# An antibody Fv against a DUF4333 protein

The target was a DUF4333 domain-containing protein from Acaryochloris marina, possibly a single domain of it. Its site spanned helices, strands and loops, mixing acidic, basic and hydrophobic side chains.

Target sequence: MEADIASYFLADTGIEVKFVACPEDVEYKDDNGFSCDLETVDGKKIKISAVVDADADQVSWEVKTGLLSSIKLEQIIKEEFNSSESISVKPDCGSTDIIAYQGDLIKCTVLNSENQKGIVQLVVTDNHGGVRLQDLSSVKWQT

Starting Fv: VH: EVQLLESGGGLVQPGGSLRLSCAASGFNLRYYGMAWVRQAPGKGLEWVSLLRANRREKYYADSVKGRFTISRDNSKNTLFLQMNRLRVEDTAVYFCVRVKDLLLHYMDLWGRGTLVTVSS VL: DIQMTQSPSTLSASVGDRVTMTCRASQTLYGDLAWYQQKPGKAPKLLIYQADVLQSGIPSRFSGSGSGTEFTLTISSLQPDDVATYYCQQYKELYTFGLGTKVEIK

Predicted structure:
Amino acid sequence: MEADIASYFLADTGIEVKFVACPEDVEYKDDNGFSCDLETVDGKKIKISAVVDADADQVSWEVKTGLLSSIKLEQIIKEEFNSSESISVKPDCGSTDIIAYQGDLIKCTVLNSENQKGIVQLVVTDNHGGVRLQDLSSVKWQT
Amino acid sequence: EVQLLESGGGLVQPGGSLRLSCAASGFNLRYYGMAWVRQAPGKGLEWVSLLRANRREKYYADSVKGRFTISRDNSKNTLFLQMNRLRVEDTAVYFCVRVKDLLLHYMDLWGRGTLVTVSS
Amino acid sequence: DIQMTQSPSTLSASVGDRVTMTCRASQTLYGDLAWYQQKPGKAPKLLIYQADVLQSGIPSRFSGSGSGTEFTLTISSLQPDDVATYYCQQYKELYTFGLGTKVEIK
């Protein structure tokens, strides 16, 4: 169970897993819900919500909160620059998905059409992947 | 090699039933969402059903709700579509599809399809 | 439901031409848009996901662009092997496909 969760999480998110710890005394009956703790190699933590499927002798699980797509964040930044600043940018939020919670700051780099680099900050606004961007007019472009 | 192979298509009369199978090889079915997509002869693609990997949630297009059931047997690495009360409008090639499931839900691997024909 | 409109329905071009086809969604997708290629008698194949990310193993002559509700698939230099029907697909709320753009060689 723990090893399966770790393998799938890495394959889907690109994030290296240090361990997954699930409750020891999980009763295998239908709809028994429980929570596992996943810790990444860089010390980030995330909850895994799991439910027993007694018919398949397996556990179904998901991540409800704390996981954001780096590619989707990049698309949000791109759209916001285009709509609010009339600027085309190439954002880069990293090569893996991101573990972050409400109130956390995320920094991504952006390149404008002149290949000047800027940094955009995002604040996580809810536990379902909502973000708020900084005032994009205040982004400083480096040469 | 990573593959999906559908089977179980054929000729059936209206009101009949048919069960499609999709054997996965080269990857473990349990780690992915899985879907069925159909294509009527000479027509475009239509999503039919989704089975999510880790929540066991099942979703159906309105046109098949209550008649079709998606399921899987992880020990056989096989996805199923049970089709009941079939109609002529269900005539199509049915594709088994692998779906990314946690964050982005695009369809990254398609089977070759199996033809279902519903006619008198 | 999110509706997907593709245009043109059919596109004829010569080998080596740059071809462009479009996809419009009835609401903002936030990049949850994929493009598929289907050759006659074959299964569809993923080309592009998240509007502009090229799938592994797909030739670099294919590219995606767009945001919001307007998306474009471009083939920079049309090859005979690219004769196919191309479908866009939203995956923001379950799935909806466009009706397809059939690409032919003149």
């Amino acid at each position: 169970m723990e090893a399966d969760i770790a393998s799938y999480f890495l394959a889907d998110t690109g994030i290296e897993v240090k361990f997954v710890a699930c409750p020891e005394d999980v009763e295998y009956k239908d709809d028994n819900g429980f929570s596992c703790d996943l810790e990444t190699v860089d010390g980030k933590k995330i909850k895994i919500s799991a439910v027993v499927d007694a018919d398949a002798d397996q556990v179904s699980w998901e991540v409800k909160t704390g996981l954001l797509s780096s590619i989707k964040l990049e698309q949000i930044i791109k759209e916001e620059f285009n709509s609010s600043e009339s600027i085309s940018v190439k954002p880069d939020c990293g090569s893996t998905d991101i573990i972050a919670y409400q109130g956390d700051l995320i920094k991504c780099t952006v390149l404008n059409s002149e290949n000047q680099k800027g940094i955009v900050q995002l604040v996580v606004t809810d536990n379902h992947g909502g973000v708020r961007l900084q005032d994009l007019s205040s982004v400083k472009w480096q040469t | 090699e990573v593959q999906l192979l559908e089977s179980g298509g054929g000729l059936v009369q209206p009101g009949g039933s048919l069960r499609l199978s999709c054997a996965a090889s080269g990857f473990n079915l349990r780690y992915y969402g899985m879907a069925w997509v159909r294509q009527a002869p000479g027509k475009g693609l239509e999503w039919v059903s989704l089975l999510r990997a880790n929540r066991r949630e099942k979703y159906y297009a309105d046109s098949v709700k209550g008649r079709f059931t998606i399921s899987r047997d992880n020990s056989k690495n096989t996805l199923f579509l049970q089709m009941n009360r079939l109609r002529v409008e269900d005539t199509a090639v049915y594709f088994c599809v692998r779906v990314k499931d946690l964050l982005l839900h695009y369809m990254d691997l398609w089977g070759r399809g199996t033809l279902v024909t519903v006619s008198s | 439901d999110i509706q997907m409109t593709q245009s043109p329905s059919t596109l004829s071009a010569s080998v080596g031409d740059r071809v462009t086809m479009t996809c419009r969604a009835s609401q903002t997708l936030y990049g949850d848009l994929a493009w598929y290629q289907q050759k006659p008698g074959k299964a569809p194949k993923l080309l592009i996901y998240q509007a502009d990310v090229l799938q592994s193993g797909i030739p670099s002559r294919f590219s995606g662009s767009g945001s919001g509700t307007e998306f474009t698939l471009t083939i920079s230099s049309l090859q005979p092997d690219d004769v196919a029907t191309y479908y866009c697909q939203q995956y923001k709320e379950l799935y909806t496909f466009g009706l397809g753009t059939k690409v032919e060689i003149k």

None of these antibodies was made or assayed; structures and binding effects alike were predicted. Numbering is sequential along each chain. Antibody residues are marked heavy or light, and unmarked residues belong to the target. Each trial was compared with the parent, the best design up to that point.

## The light-chain edge

Trial 1 made the substitution light D52→E, at an aspartate that formed a salt bridge with K78. The variant was predicted to bind better and became the parent. Glutamate kept the bridge, and its extra methylene may have let the charges meet more comfortably.

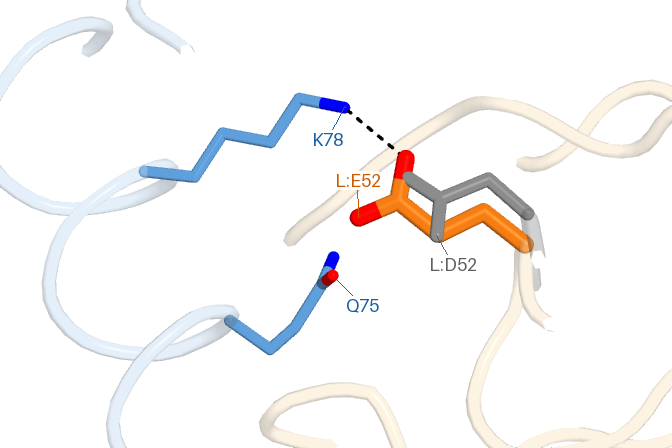
Light D52→E beside Q75 and K78, with the old side chain gray, the new one orange and target residues blue. In every panel, a dashed line is a polar contact in that particular model; the text follows the consensus of the predictions, so the two can differ.

## CDR-H3 and its surroundings

Trial 2 combined heavy R56→L + heavy L103→N. The arginine had touched V51 and hydrogen-bonded to the D31 backbone, while the leucine lay against L67, S69 and D97. The pair was predicted to bind far worse. No reliable complex emerged, so losing either the arginine's polar contact or the leucine's hydrophobic surface could have been responsible.

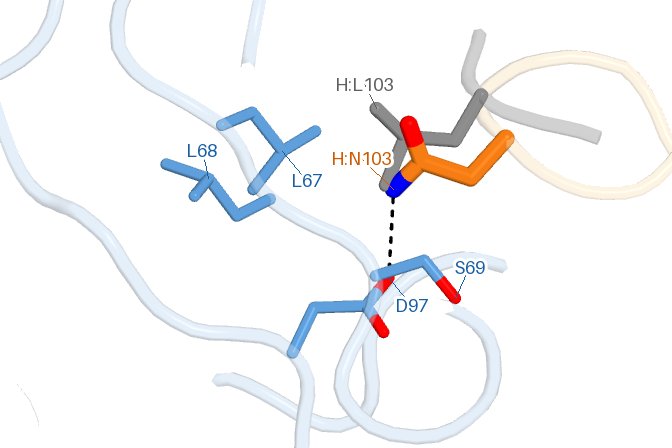
Heavy L103→N with target L67, L68, S69 and D97.

In trial 3, heavy L102→I + light Y49→N replaced a leucine contacting Y8, D12, W61 and V63 and a framework tyrosine that grazed I71. Predicted binding was far worse. The antibody could not be placed with confidence, and the two effects could not be separated.

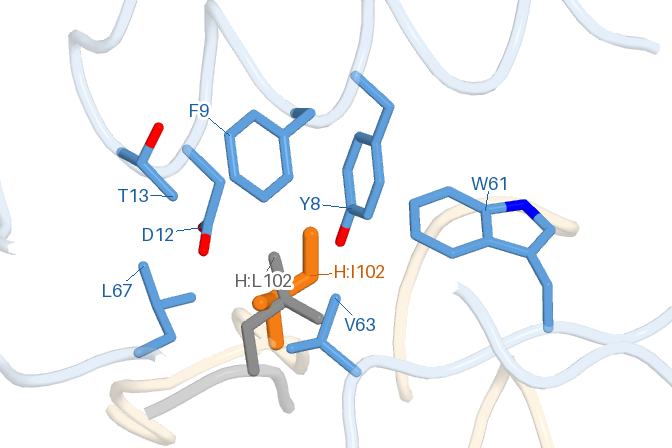
Heavy L102→I among target residues including Y8, D12, W61 and V63.

Heavy L104→I, in trial 4, altered a leucine resting on S69. This design was predicted to bind worse. Isoleucine touched both S69 and K72, and heavy N54 gained a backbone hydrogen bond to S60, so the contacts did not explain the decline.

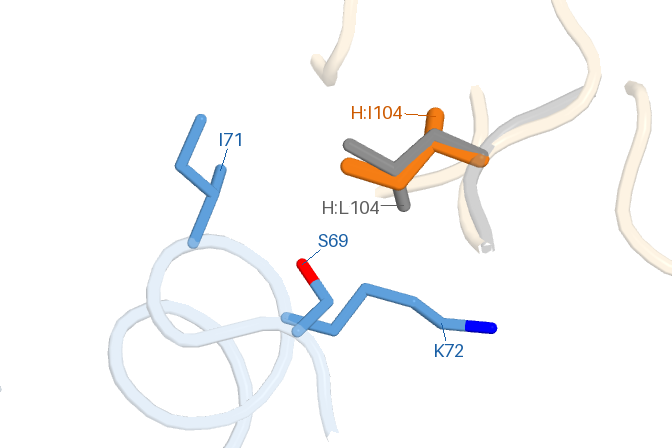
Heavy L104→I with target S69, I71 and K72.

## The CDR1 loops and the helices

Trial 5 introduced heavy Y31→K. The tyrosine had lain against D4, Y8 and W61, hydrogen-bonding to D4 and, through its backbone, to Y8. With lysine, the Fv was predicted to bind worse. The new residue touched only Y8, and heavy R30 lost its salt bridge to D4, although heavy E57 gained one to K64. A flexible chain probably covered this aromatic patch less well than a ring.

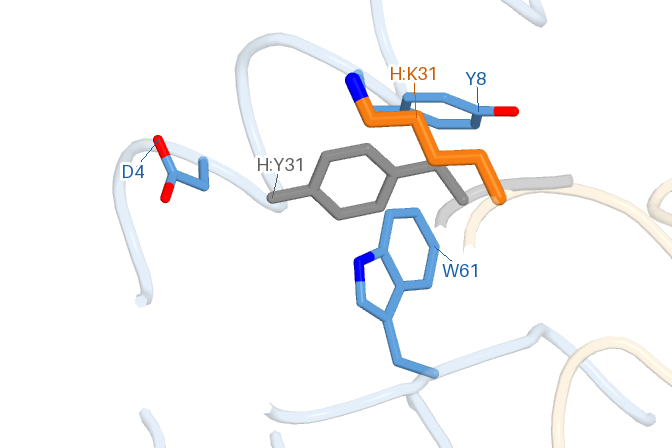
Heavy Y31→K with target D4, Y8 and W61.

Trial 6, light Y30→R, changed a residue in glancing contact with K72, Q75, I76 and E79. Predicted binding was about the same, and the parent was kept. Arginine brushed all of these but I76, while light G66 lost a backbone hydrogen bond to Q75. Such a peripheral position seemed to tolerate either side chain.

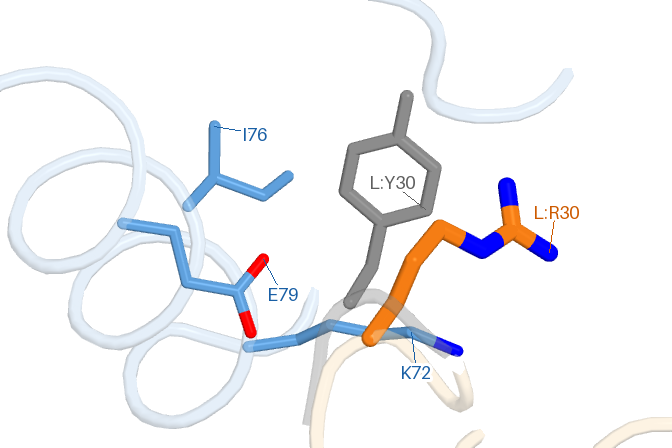
Light Y30→R with target K72, I76 and E79.

Trial 7 paired heavy L104→N + light G31→Q, changing the leucine on S69 and a glycine that skimmed Q75. The result was predicted to bind far worse and gave no trustworthy binding geometry. Lost hydrophobic surface or crowding at the former glycine might have contributed.

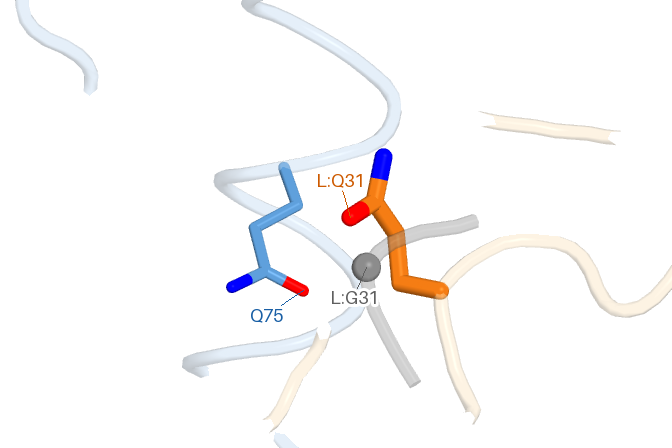
Light G31→Q beside target Q75.

## The heavy-chain loops and the strands

Trial 8 made heavy A53→V + heavy D101→R. The alanine's backbone had hydrogen-bonded to S60, and the aspartate had no lasting target contact. This variant was predicted to bind far better, and both substitutions were carried forward.

Valine rested against S60, while arginine lay along Y8, D12 and W61 and formed a salt bridge with D12, which heavy K100 no longer did. Heavy L102 gained contacts with E62 and L67, and light Q50 with K72, whereas heavy Y31 lost its packing against D4 and heavy Y32 against Y8. Replacing a negative charge with a positive one plausibly suited this acidic, aromatic patch, but neither substitution was tried alone.

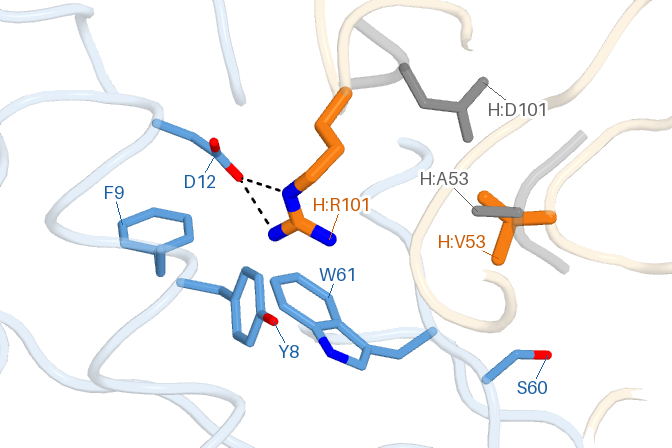
Heavy A53→V + heavy D101→R with target Y8, F9, D12, S60 and W61.

In trial 9, heavy R30→G removed a side chain that by then touched and hydrogen-bonded to Q58. Predicted to bind better, this design became the parent. The glycine backbone hydrogen-bonded to S60, suggesting that the loop settled more easily against the strand without arginine.

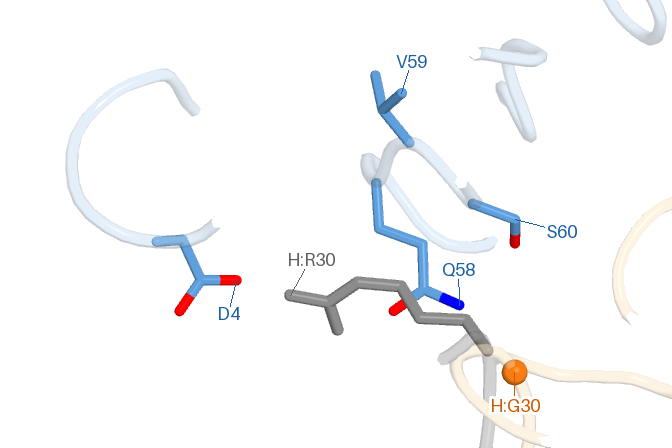
Heavy R30→G with target D4, Q58, V59 and S60.

Trial 10 joined heavy Y31→A + heavy R55→K. The tyrosine had contacted Y8, and the arginine had formed salt bridges with target D30, D31 and D53. Binding was predicted to be worse. Alanine made no stable contact, lysine bridged only to D30, and heavy R101 lost contact with W61. Both the missing ring and the loss of arginine's broad charged group may have mattered.

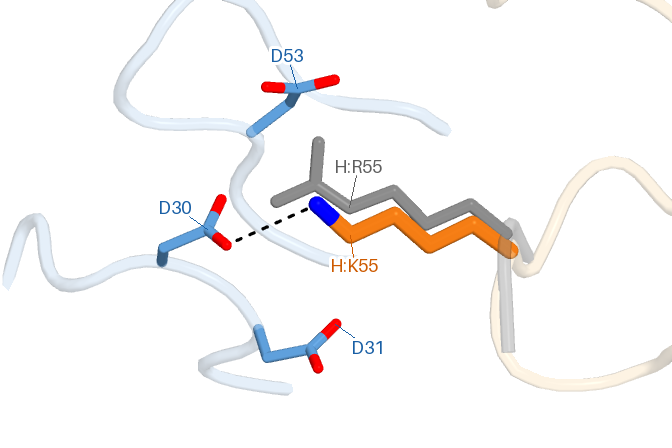
Heavy R55→K with target D30, D31 and D53.

## The tip of CDR-H3

Heavy L103→Y, in trial 11, replaced a leucine nestled against L67, L68 and S69. The tyrosine version was predicted to bind worse. It added a hydrogen bond to D97 but gave up L68. Elsewhere, heavy L102 reached V63, but heavy R52 lost its salt bridge to E62, heavy V53 its contact with W61, and heavy R56 its packing against D31. The larger ring may have shifted CDR-H2.

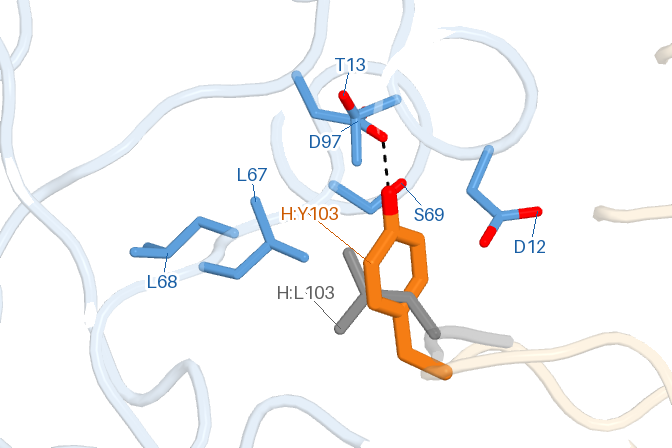
Heavy L103→Y among target residues including L67, L68, S69 and D97.

Trial 12 tested heavy L102→Y, where leucine touched D12, W61, E62 and L67. The prediction was for worse binding. Tyrosine extended to F9, T13 and V63 and hydrogen-bonded to W61, which heavy Y31 now also touched. However, heavy R52 lost its bridge to E62 and heavy R101 its contact with W61, so the added bulk apparently came at its neighbours' expense.

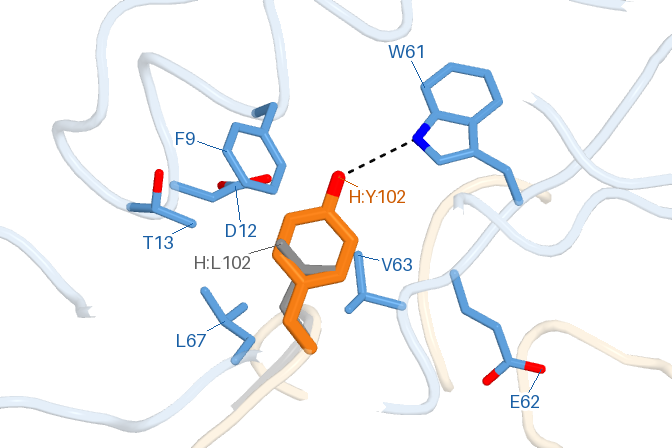
Heavy L102→Y among target residues including F9, T13, W61 and V63.

## The strand around S60

Trial 13 made heavy G30→L + heavy V53→Y, replacing the glycine hydrogen-bonded to S60 and the valine against S60 and W61. This Fv was predicted to bind far worse. Leucine contacted D53 and Q58, while tyrosine only grazed S60 and W61. New contacts formed elsewhere with A56 and W61, and heavy E57 left the like-charged E62, but heavy R52 lost its bridge and heavy R56 its packing against D31. Tyrosine may have been too large, though the leucine could also have contributed.

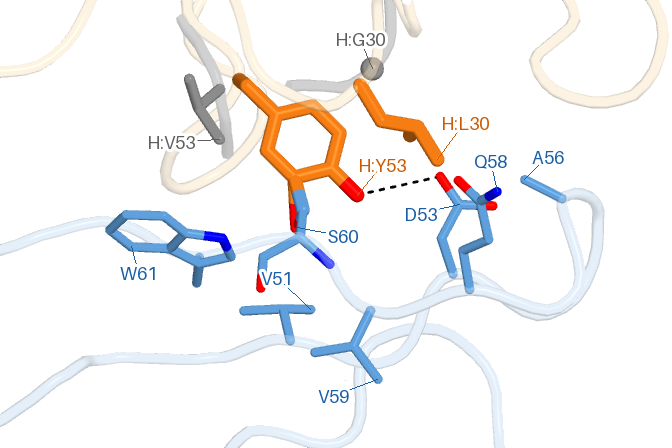
Heavy G30→L + heavy V53→Y among target residues including D53, Q58, S60 and W61.

In trial 14, heavy G30→M replaced the same S60-bonded glycine on its own. It was predicted to bind about as well as the parent, which was retained. Methionine lay along Q58, V59 and S60, perhaps offsetting the loss of the backbone hydrogen bond and of the contact between heavy S75 and A56.

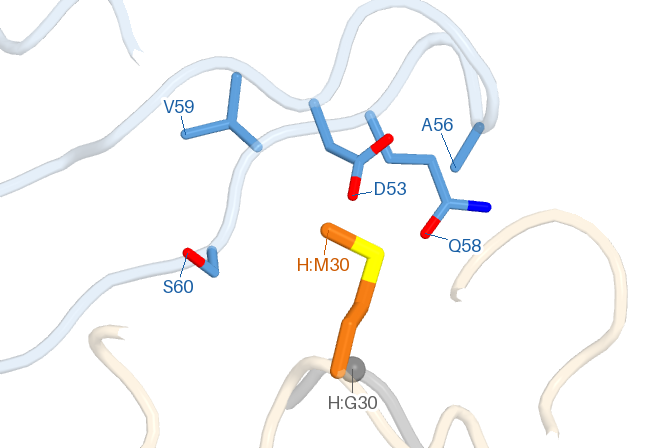
Heavy G30→M with target D53, A56, Q58, V59 and S60.

## The whole interface

The best design came from trial 9 and carried light D52→E + heavy A53→V + heavy D101→R + heavy R30→G. It was predicted to bind far better than the starting Fv, with a confidently modelled interface.

Final Fv: VH: EVQLLESGGGLVQPGGSLRLSCAASGFNLGYYGMAWVRQAPGKGLEWVSLLRVNRREKYYADSVKGRFTISRDNSKNTLFLQMNRLRVEDTAVYFCVRVKRLLLHYMDLWGRGTLVTVSS VL: DIQMTQSPSTLSASVGDRVTMTCRASQTLYGDLAWYQQKPGKAPKLLIYQAEVLQSGIPSRFSGSGSGTEFTLTISSLQPDDVATYYCQQYKELYTFGLGTKVEIK

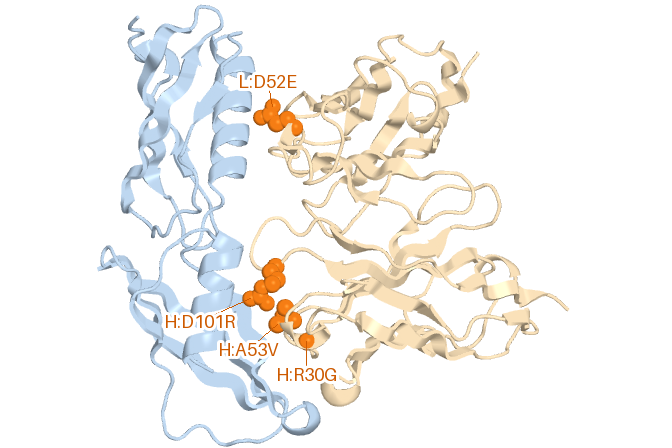
The final complex, with the target pale blue, the antibody pale orange and side chains that differ from the start as orange spheres.

The predictions favored arginines facing the target's acids: heavy R101 at D12, heavy R52 at E62, and heavy R55 and heavy R56 around D31. Alongside them, they favored an aromatic heavy Y31 on Y8, a compact heavy V53 on S60 and W61, and leucines at heavy 102 to 104 across W61, L67 and I71. The benefit of heavy V53 and heavy R101 was established only as a pair. Glycine or methionine suited heavy 30, while acidic light D32 and light E52 met K72 and K78.

The predictions argued against tyrosine at heavy 102 or 103, isoleucine at heavy 104 and lysine at heavy 31. Combinations that put asparagine in place of a CDR-H3 leucine also fared badly. Extra local contacts did not improve predicted binding when the E62 salt bridge and neighbouring packing were lost in exchange.